Shaping a nanobody against a halobacterial output domain

The target, a halobacterial output domain-containing protein from Natrialbaceae: MEPEPRLNATAGSSSPTSVHHDFSGSQTASLAVIETVAAVSRMDPIELPPLYDVINPDALNTLFEPHERRTDSELRIEFSYNGFDIVVREGPEVVVRLED

The starting nanobody: EVQLVESGGGVVQPGGSLRLSCVASRITLSDRSVAWYRQTPGNQRDWLATISIPGNTYYADSVKGRFTVSRDNAKNTVYLQMNSLRPEDTALYYCRDQRDGYWGQGTLVTVSS

The two are predicted to dock like this:
Amino acid sequence: MEPEPRLNATAGSSSPTSVHHDFSGSQTASLAVIETVAAVSRMDPIELPPLYDVINPDALNTLFEPHERRTDSELRIEFSYNGFDIVVREGPEVVVRLED
Amino acid sequence: EVQLVESGGGVVQPGGSLRLSCVASRITLSDRSVAWYRQTPGNQRDWLATISIPGNTYYADSVKGRFTVSRDNAKNTVYLQMNSLRPEDTALYYCRDQRDGYWGQGTLVTVSS
């Protein structure tokens, strides 16, 4: 039985240019990144390389922590993880680019 | 037997909106990921959006900001709200149970002036 968080589980389907995931205050930014990359990669999150190898997860979580007012519409963090280009930005959202 | 039934397709002008429904029988959609795909003749199916068990939503770049996937557990139904429709959105739309791989029959969306 395949792991639950599969985005595109069908062989022969075309790939999008990027995958977008909006996350809420109940999901931390680091968890959002891990779960999105796992889903894109068709892997369980435990199979991924540790996120801390490429970015400090606690720092990332602090930057995107929910608060009463968020006025910084320019907040944007970019890094590479598991072979993908990742953007975490206002929304808040994770964008995983599926480069050719 | 397990069935997924899509509905809500039709003909709409560019800029219009449609809401598709995927109703399941003999399986519970709240305990699996459900995805929407579309297909044009001669092409592979394109993945569009997925809603996961906890309710996380994921979108392909081609539909982000225009399409919204959601779930109503009481009705065992997953929806695809499609706004700002374009002629290139014309396709046969399918839902798929990502756990066991069941497909619906598809519902046709035509965006034409």
């Amino acid at each position: 039985m395949e792991p639950e968080p599969r985005l595109n589980a069908t062989a022969g389907s075309s790939s999008p240019t990027s995958v977008h995931h909006d996350f809420s205050g109940s999901q931390t930014a680091s968890l959002a990144v891990i779960e999105t990359v796992a889903a894109v990669s068709r892997m369980d999150p435990i199979e991924l390389p540790p996120l801390y190898d490429v970015i400090n997860p606690d720092a990332l979580n602090t930057l995107f922590e929910p608060h009463e007012r968020r006025t910084d519409s320019e907040l944007r963090i970019e890094f590479s993880y598991n072979g993908f280009d990742i953007v975490v930005r206002e929304g808040p959202e994770v964008v995983v680019r599926l480069e050719d | 037997e397990v069935q997924l039934v899509e509905s809500g397709g039709g003909v709409v002008q560019p800029g219009g909106s449609l809401r598709l429904s995927c109703v399941a029988s003999r399986i519970t959609l709240s305990d699996r990921s459900v995805a929407w795909y579309r297909q044009t003749p001669g092409n592979q199916r394109d993945w569009l959006a997925t809603i996961s068990i906890p309710g996380n939503t994921y979108y392909a770049d081609s539909v982000k900001g225009r399409f919204t996937v959601s779930r109503d557990n009481a009705k065992n139904t997953v929806y695809l709200q499609m706004n700002s429709l374009r002629p290139e959105d014309t396709a046969l739309y399918y839902c798929r149970d990502q756990r066991d791989g069941y497909w619906g029959q598809g519902t046709l969306v035509t965006v034409s002036s």

The nanobody's CDR2 runs along the target strand S18 to D22 and reaches helix residues E35 and T36. Its framework and CDR3 meet the target's N-terminal loop, including L7, T10, S14 and P16. Numbering is sequential along each chain, not by an antibody scheme.

All structures here, and all gains and losses in binding, are computational estimates rather than measurements. Each trial mutates the template, meaning the best design so far, and is compared with it.

Trial 1 combines S33V, N56H and Y58G. In CDR1, S33 grazes target E4 and P5. In CDR2, N56 rests on target H21 and hydrogen-bonds to E35, while Y58 lies against target L7, V19, H21 and T36. Which bin fits: stronger binder, weaker binder or no change? Much weaker, by prediction, with no reliable pose. Glycine removes a ring spanning the target's loop, strand and helix, a plausible cause, though the other mutations may contribute.

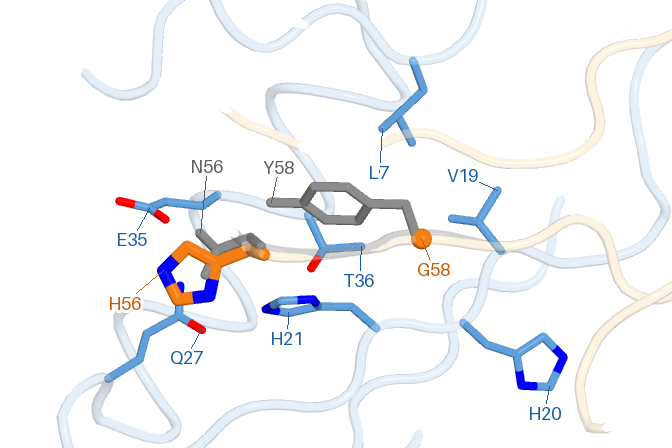
Y58G and N56H overlaid on the template pose near target L7, V19, H21 and E35, with old side chains gray, new ones orange and target residues blue. In every panel, a dashed line is a polar contact in that particular model; the text counts only contacts that most of the models share.

Trial 2 makes Y59L, R96W and Q98D. Y59 pairs backbone to backbone with target H20. In CDR3, R96 hydrogen-bonds to target T10, and Q98 to the backbone of target R6 and L7. Is this variant worse at binding than the template? No, it is predicted to be better, and it becomes the template. L59 keeps the backbone bond, W96 rests on target P5, and D98 forms a salt bridge with target R42. The pose shifts: N56 reaches target Q27, and Y58 leaves target L7 for A39 and the E35 backbone, while Q44 and R45 lose bonds to the target's S14 backbone. No single mutation can be credited.

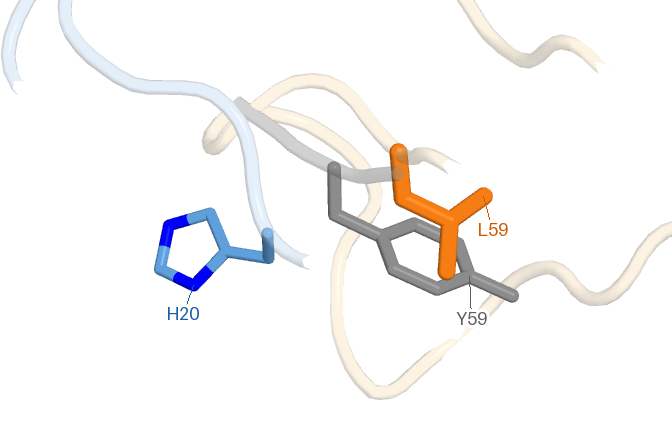
Y59L beside target H20.

Trial 3 introduces Y58H, L59V and W96L. Y58 touches target V19, H21, E35, T36 and A39, L59 pairs with target H20, and W96 contacts target P5. Would you expect these mutations to help the binder engage the target? No, they should hinder it greatly, and no dependable pose emerges. All three side chains shrink, and the smaller, more polar histidine may cover the target's strand and helix poorly.

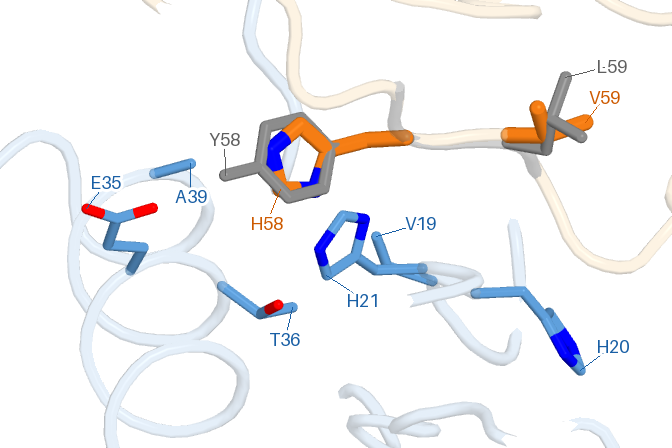
Y58H and L59V overlaid on the template pose near target V19, H20, H21 and T36.

Trial 4 brings N56D, Y58E and D98E. N56 hydrogen-bonds to target Q27 and E35, Y58 spans the target's strand and helix, and D98 pairs with target R42. Does predicted binding rise, fall or hold? It falls sharply, leaving the binder without a settled position. Two new negative charges near target E35 could be repelled, and the ring at 58 is gone too.

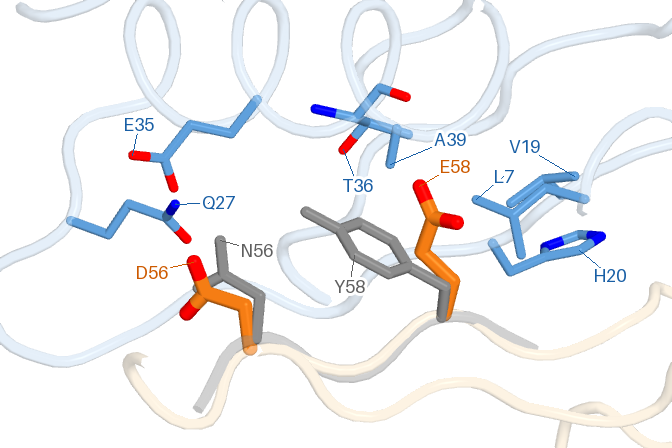
Y58E and N56D overlaid on the template pose near target Q27, E35 and T36.

Trial 5 makes only L59A, where leucine bonds to target H20 through its backbone. Is this variant a poorer binder than the template? Yes, far poorer in the prediction, with no trustworthy pose. Alanine can make the same backbone bond, so the contacts do not explain this. A large side chain, such as leucine or the original tyrosine, may help support this stretch of CDR2.

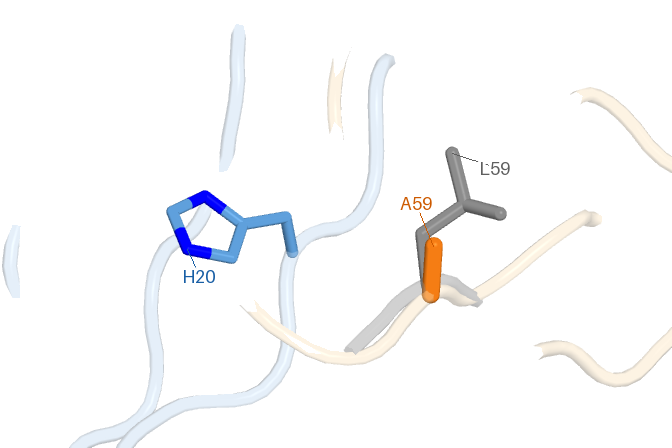
L59A overlaid on the template pose beside target H20.

Trial 6 pairs N56Q with L59E. N56 touches target H21, Q27 and E35, and L59 pairs with target H20. Would you expect the pair to aid engagement? No, predicted engagement drops steeply, and the placement is uncertain. Glutamine's extra length may misplace the amide, or glutamate may be a poor substitute for leucine's nonpolar bulk.

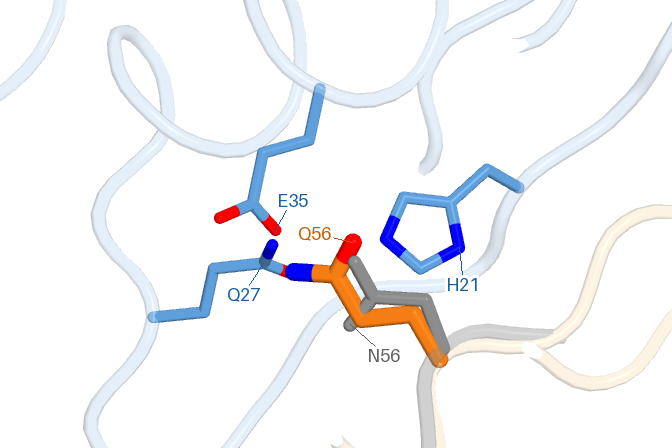
N56Q overlaid on the template pose near target H21, Q27 and E35.

Trial 7 tests D98Y, replacing the aspartate that forms a salt bridge with target R42. Stronger binder, weaker binder or no change? A much weaker one is predicted, with no convincing pose. Tyrosine removes the charge and adds bulk. Since the starting design docks with neutral glutamine here, the ring may be as much of a problem as the lost charge.

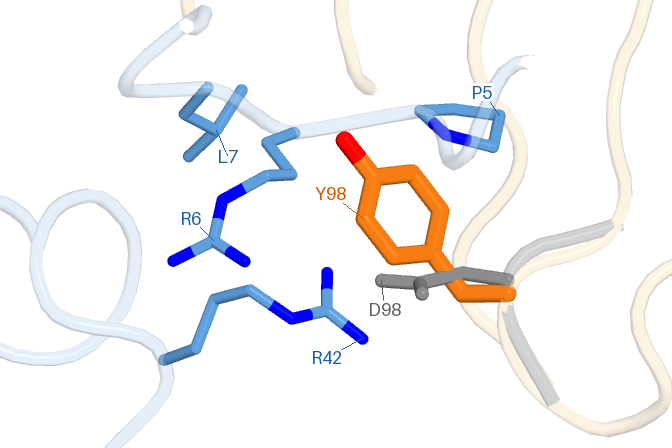
D98Y overlaid on the template pose near target P5, R6, L7 and R42.

Trial 8 makes T57P, at a CDR2 residue whose backbone hydrogen-bonds to target H21. Does this variant bind less well than the template? Yes, it is computed to be far worse and finds no clear pose. Proline lacks an amide hydrogen and restricts the backbone, so it probably disturbs the pairing with the target strand.

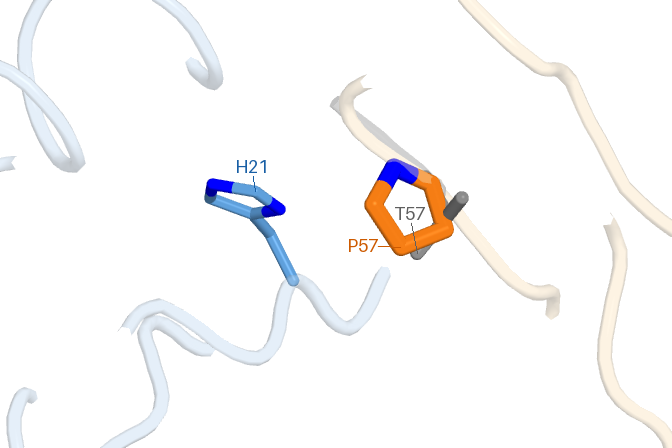
T57P overlaid on the template pose beside target H21.

Trial 9 combines Y58M and L59Y. Y58 sits against target V19, H21, T36 and A39, and L59 pairs with target H20. Should these mutations help the binder engage? No, the prediction is much worse, with no credible docking. The starting design accommodates tyrosine at 59, so suspicion falls on methionine, which is nonpolar but lacks a rigid, flat face.

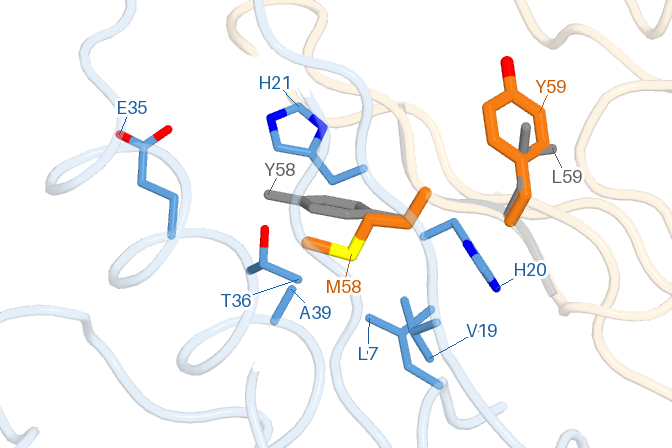
Y58M and L59Y overlaid on the template pose near target V19, H20, H21 and T36.

Trial 10 introduces T57H, Y58K and L59Q. T57 and L59 make backbone bonds to target H21 and H20, flanking Y58 and its contacts with the target's strand and helix. Which bin does this variant belong in: stronger, weaker or unchanged? Far weaker, as modelled, and its pose is unresolved. The backbone bonds remain chemically possible, so the likelier trouble is replacing two largely nonpolar side chains with flexible polar ones.

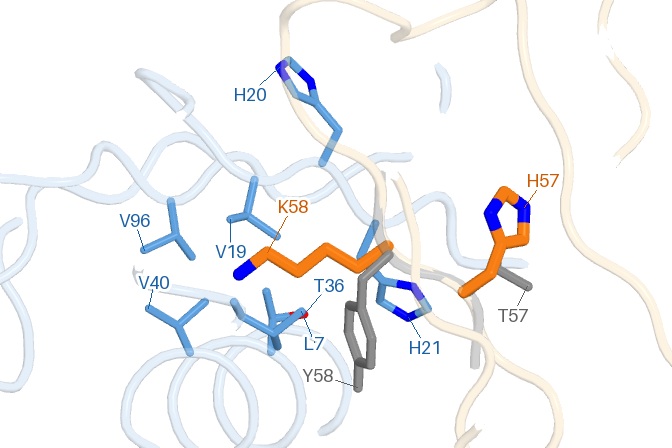
Y58K and T57H overlaid on the template pose near target V19, H20, H21 and T36.

Trial 11 makes D98T, again at the partner of target R42. Is it worse at binding than the template? Yes, predicted binding is far worse, with no reliable pose. Threonine is close to aspartate in size but neutral and branched near the backbone. This template may depend on the salt bridge, or the branching may distort CDR3.

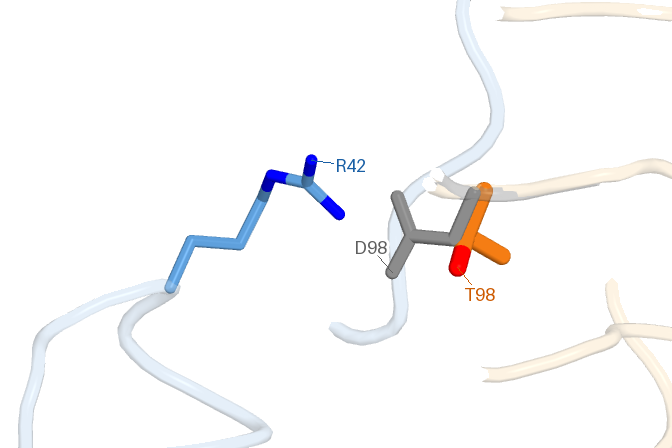
D98T overlaid on the template pose beside target R42.

Trial 12 tests Y58F. The tyrosine contacts target V19, H21, T36 and A39 and hydrogen-bonds to the target's E35 backbone. Would you expect removing its hydroxyl to help? Yes, it is predicted to help, and this variant becomes the template. F58 lies against target H21, E35, T36 and A39, no longer touching V19, and N56 loses its bond to target E35. An improvement despite these losses suggests that the ring matters more than the hydroxyl in this pose.

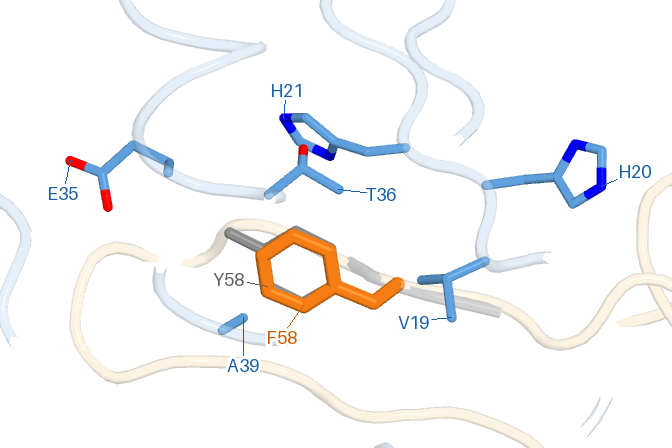
Y58F among target V19, H21, E35, T36 and A39.

Trial 13 brings A35V, T57Q and F58H. The binder's A35 has no lasting target contact, T57 bonds to target H21 through its backbone, and F58 rests between target H21 and the helix. Is binding stronger, weaker or the same? Much weaker, computationally, with no dependable placement. Histidine at 58 again accompanies a large loss, perhaps because of its polarity, but it is not tested alone.

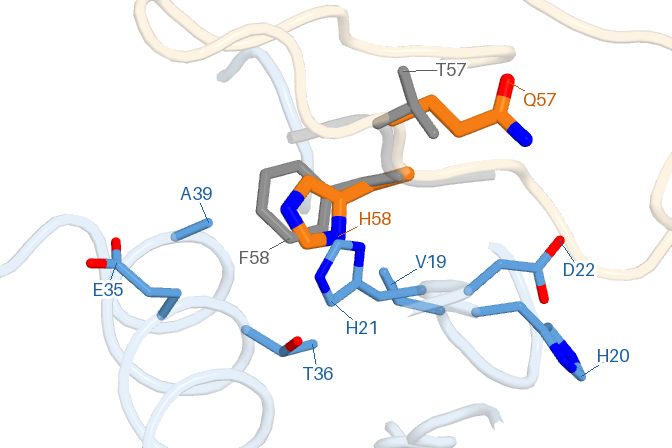
F58H and T57Q overlaid on the template pose near target H21, E35, T36 and A39.

Trial 14 makes only F58L, replacing the ring that touches target H21, E35, T36 and A39. Does this variant fall below the template in binding? Yes, far below in the prediction, and no convincing pose appears. Leucine is also nonpolar, so the site seems to need a broad aromatic face as well as hydrophobic character.

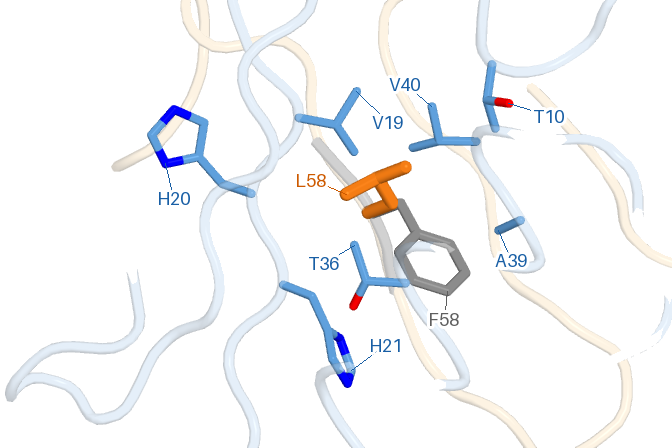
F58L overlaid on the template pose near target V19, H21, T36 and A39.

Trial 15 pairs F58Y with W96T. F58 contacts target H21 and the helix, while W96 by now has no persistent target contact. Would you expect these mutations to improve engagement? Yes, they should, and both pass into the new template. The pose shifts, and Y58 hydrogen-bonds to target E4 while touching P5, L7, V19, H21, T36 and A39. Framework Y37 gains target T10, and Q44 bonds to the target's G12 backbone. N56 loses target Q27, and D98 loses its salt bridge to target R42, so that bridge is dispensable here. T96 makes no steady contact. Removing tryptophan's bulk may let the target loop settle around the tyrosine, but the two mutations cannot be separated.

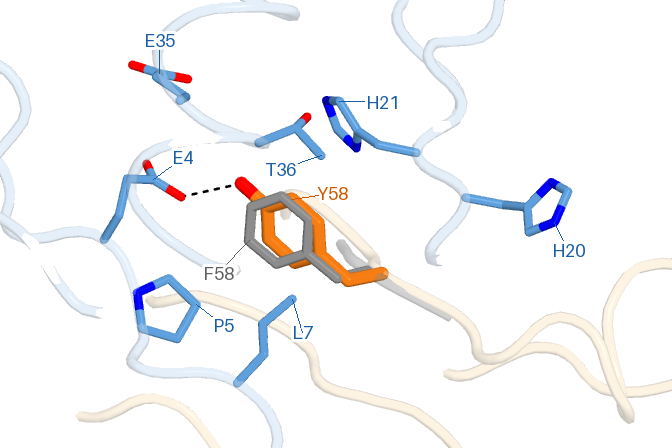
F58Y among target E4, P5, L7, H21 and T36.

Trial 16 combines S33G, T50E and Y58L. S33 touches target P5, T50 in CDR2 touches target P5 and L7, and Y58 links the target's loop, strand and helix. Stronger, weaker or unchanged? The prediction is far weaker, with no settled pose. Leucine at 58 has already proved costly alone, and glutamate at 50 would put a charge against nonpolar target residues.

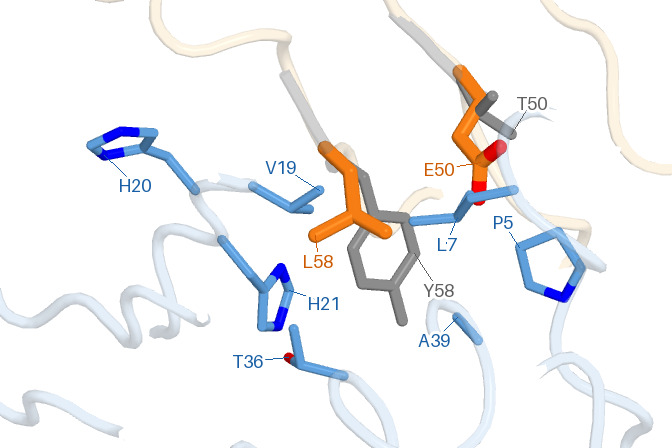
Y58L and T50E overlaid on the template pose near target P5, L7, V19 and H21.

Trial 17 tests Y58R. The tyrosine hydrogen-bonds to target E4 and nestles among P5, L7, V19, H21, T36 and A39. Is this variant worse at binding than the template? Yes, it is predicted to be much worse, with no trustworthy pose. Arginine could pair with nearby target acids, but its flexible, charged side chain probably suits this largely nonpolar patch poorly.

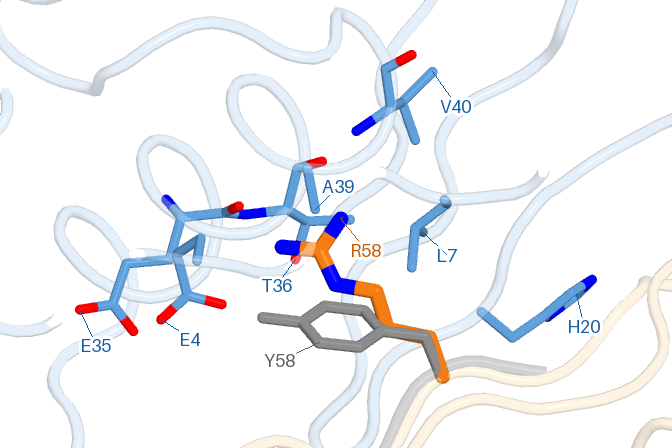
Y58R overlaid on the template pose near target E4, L7, E35 and T36.

The best design comes from trial 15 and differs from the start by Y59L, R96T and Q98D. It is predicted to bind far better than the starting nanobody, with a confidently modelled interface.

Its sequence: EVQLVESGGGVVQPGGSLRLSCVASRITLSDRSVAWYRQTPGNQRDWLATISIPGNTYLADSVKGRFTVSRDNAKNTVYLQMNSLRPEDTALYYCTDDRDGYWGQGTLVTVSS

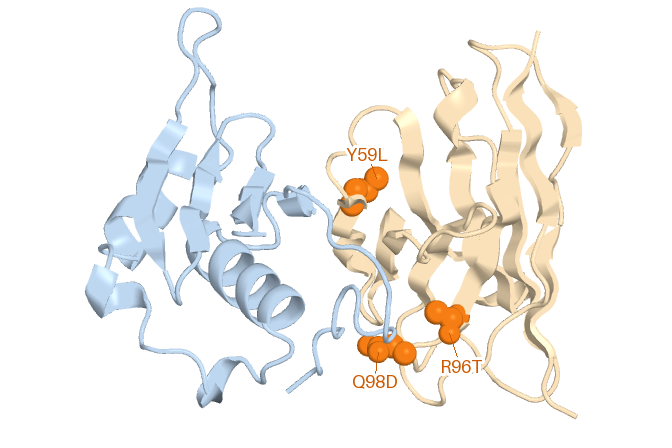
The whole final complex, with the target pale blue, the binder pale orange and the side chains that differ from the start as orange spheres.

The predictions favor a six-membered aromatic ring at binder position 58, set against target H21 and the helix at T36 and A39. Tyrosine and phenylalanine both serve, with the preference apparently depending on the rest of the binder. Around the ring, they favor backbone bonds from binder 57, 59 and 61 to the target strand, and a large, mostly nonpolar side chain at 59.

The best model also keeps N56 bonded to target E35, W47 against target L7, P16 and V19, and K64 paired with target D22 and E93, while Y37, Q44, R45, D46 and W103 hold the target loop from T10 to S14. None of these is tested alone. Aspartate is the favored residue at 98, although its salt bridge does not persist, and 96 needs no direct contact. The predictions argue against proline at 57, alanine at 59, tyrosine or threonine at 98, and small, aliphatic or charged side chains at 58.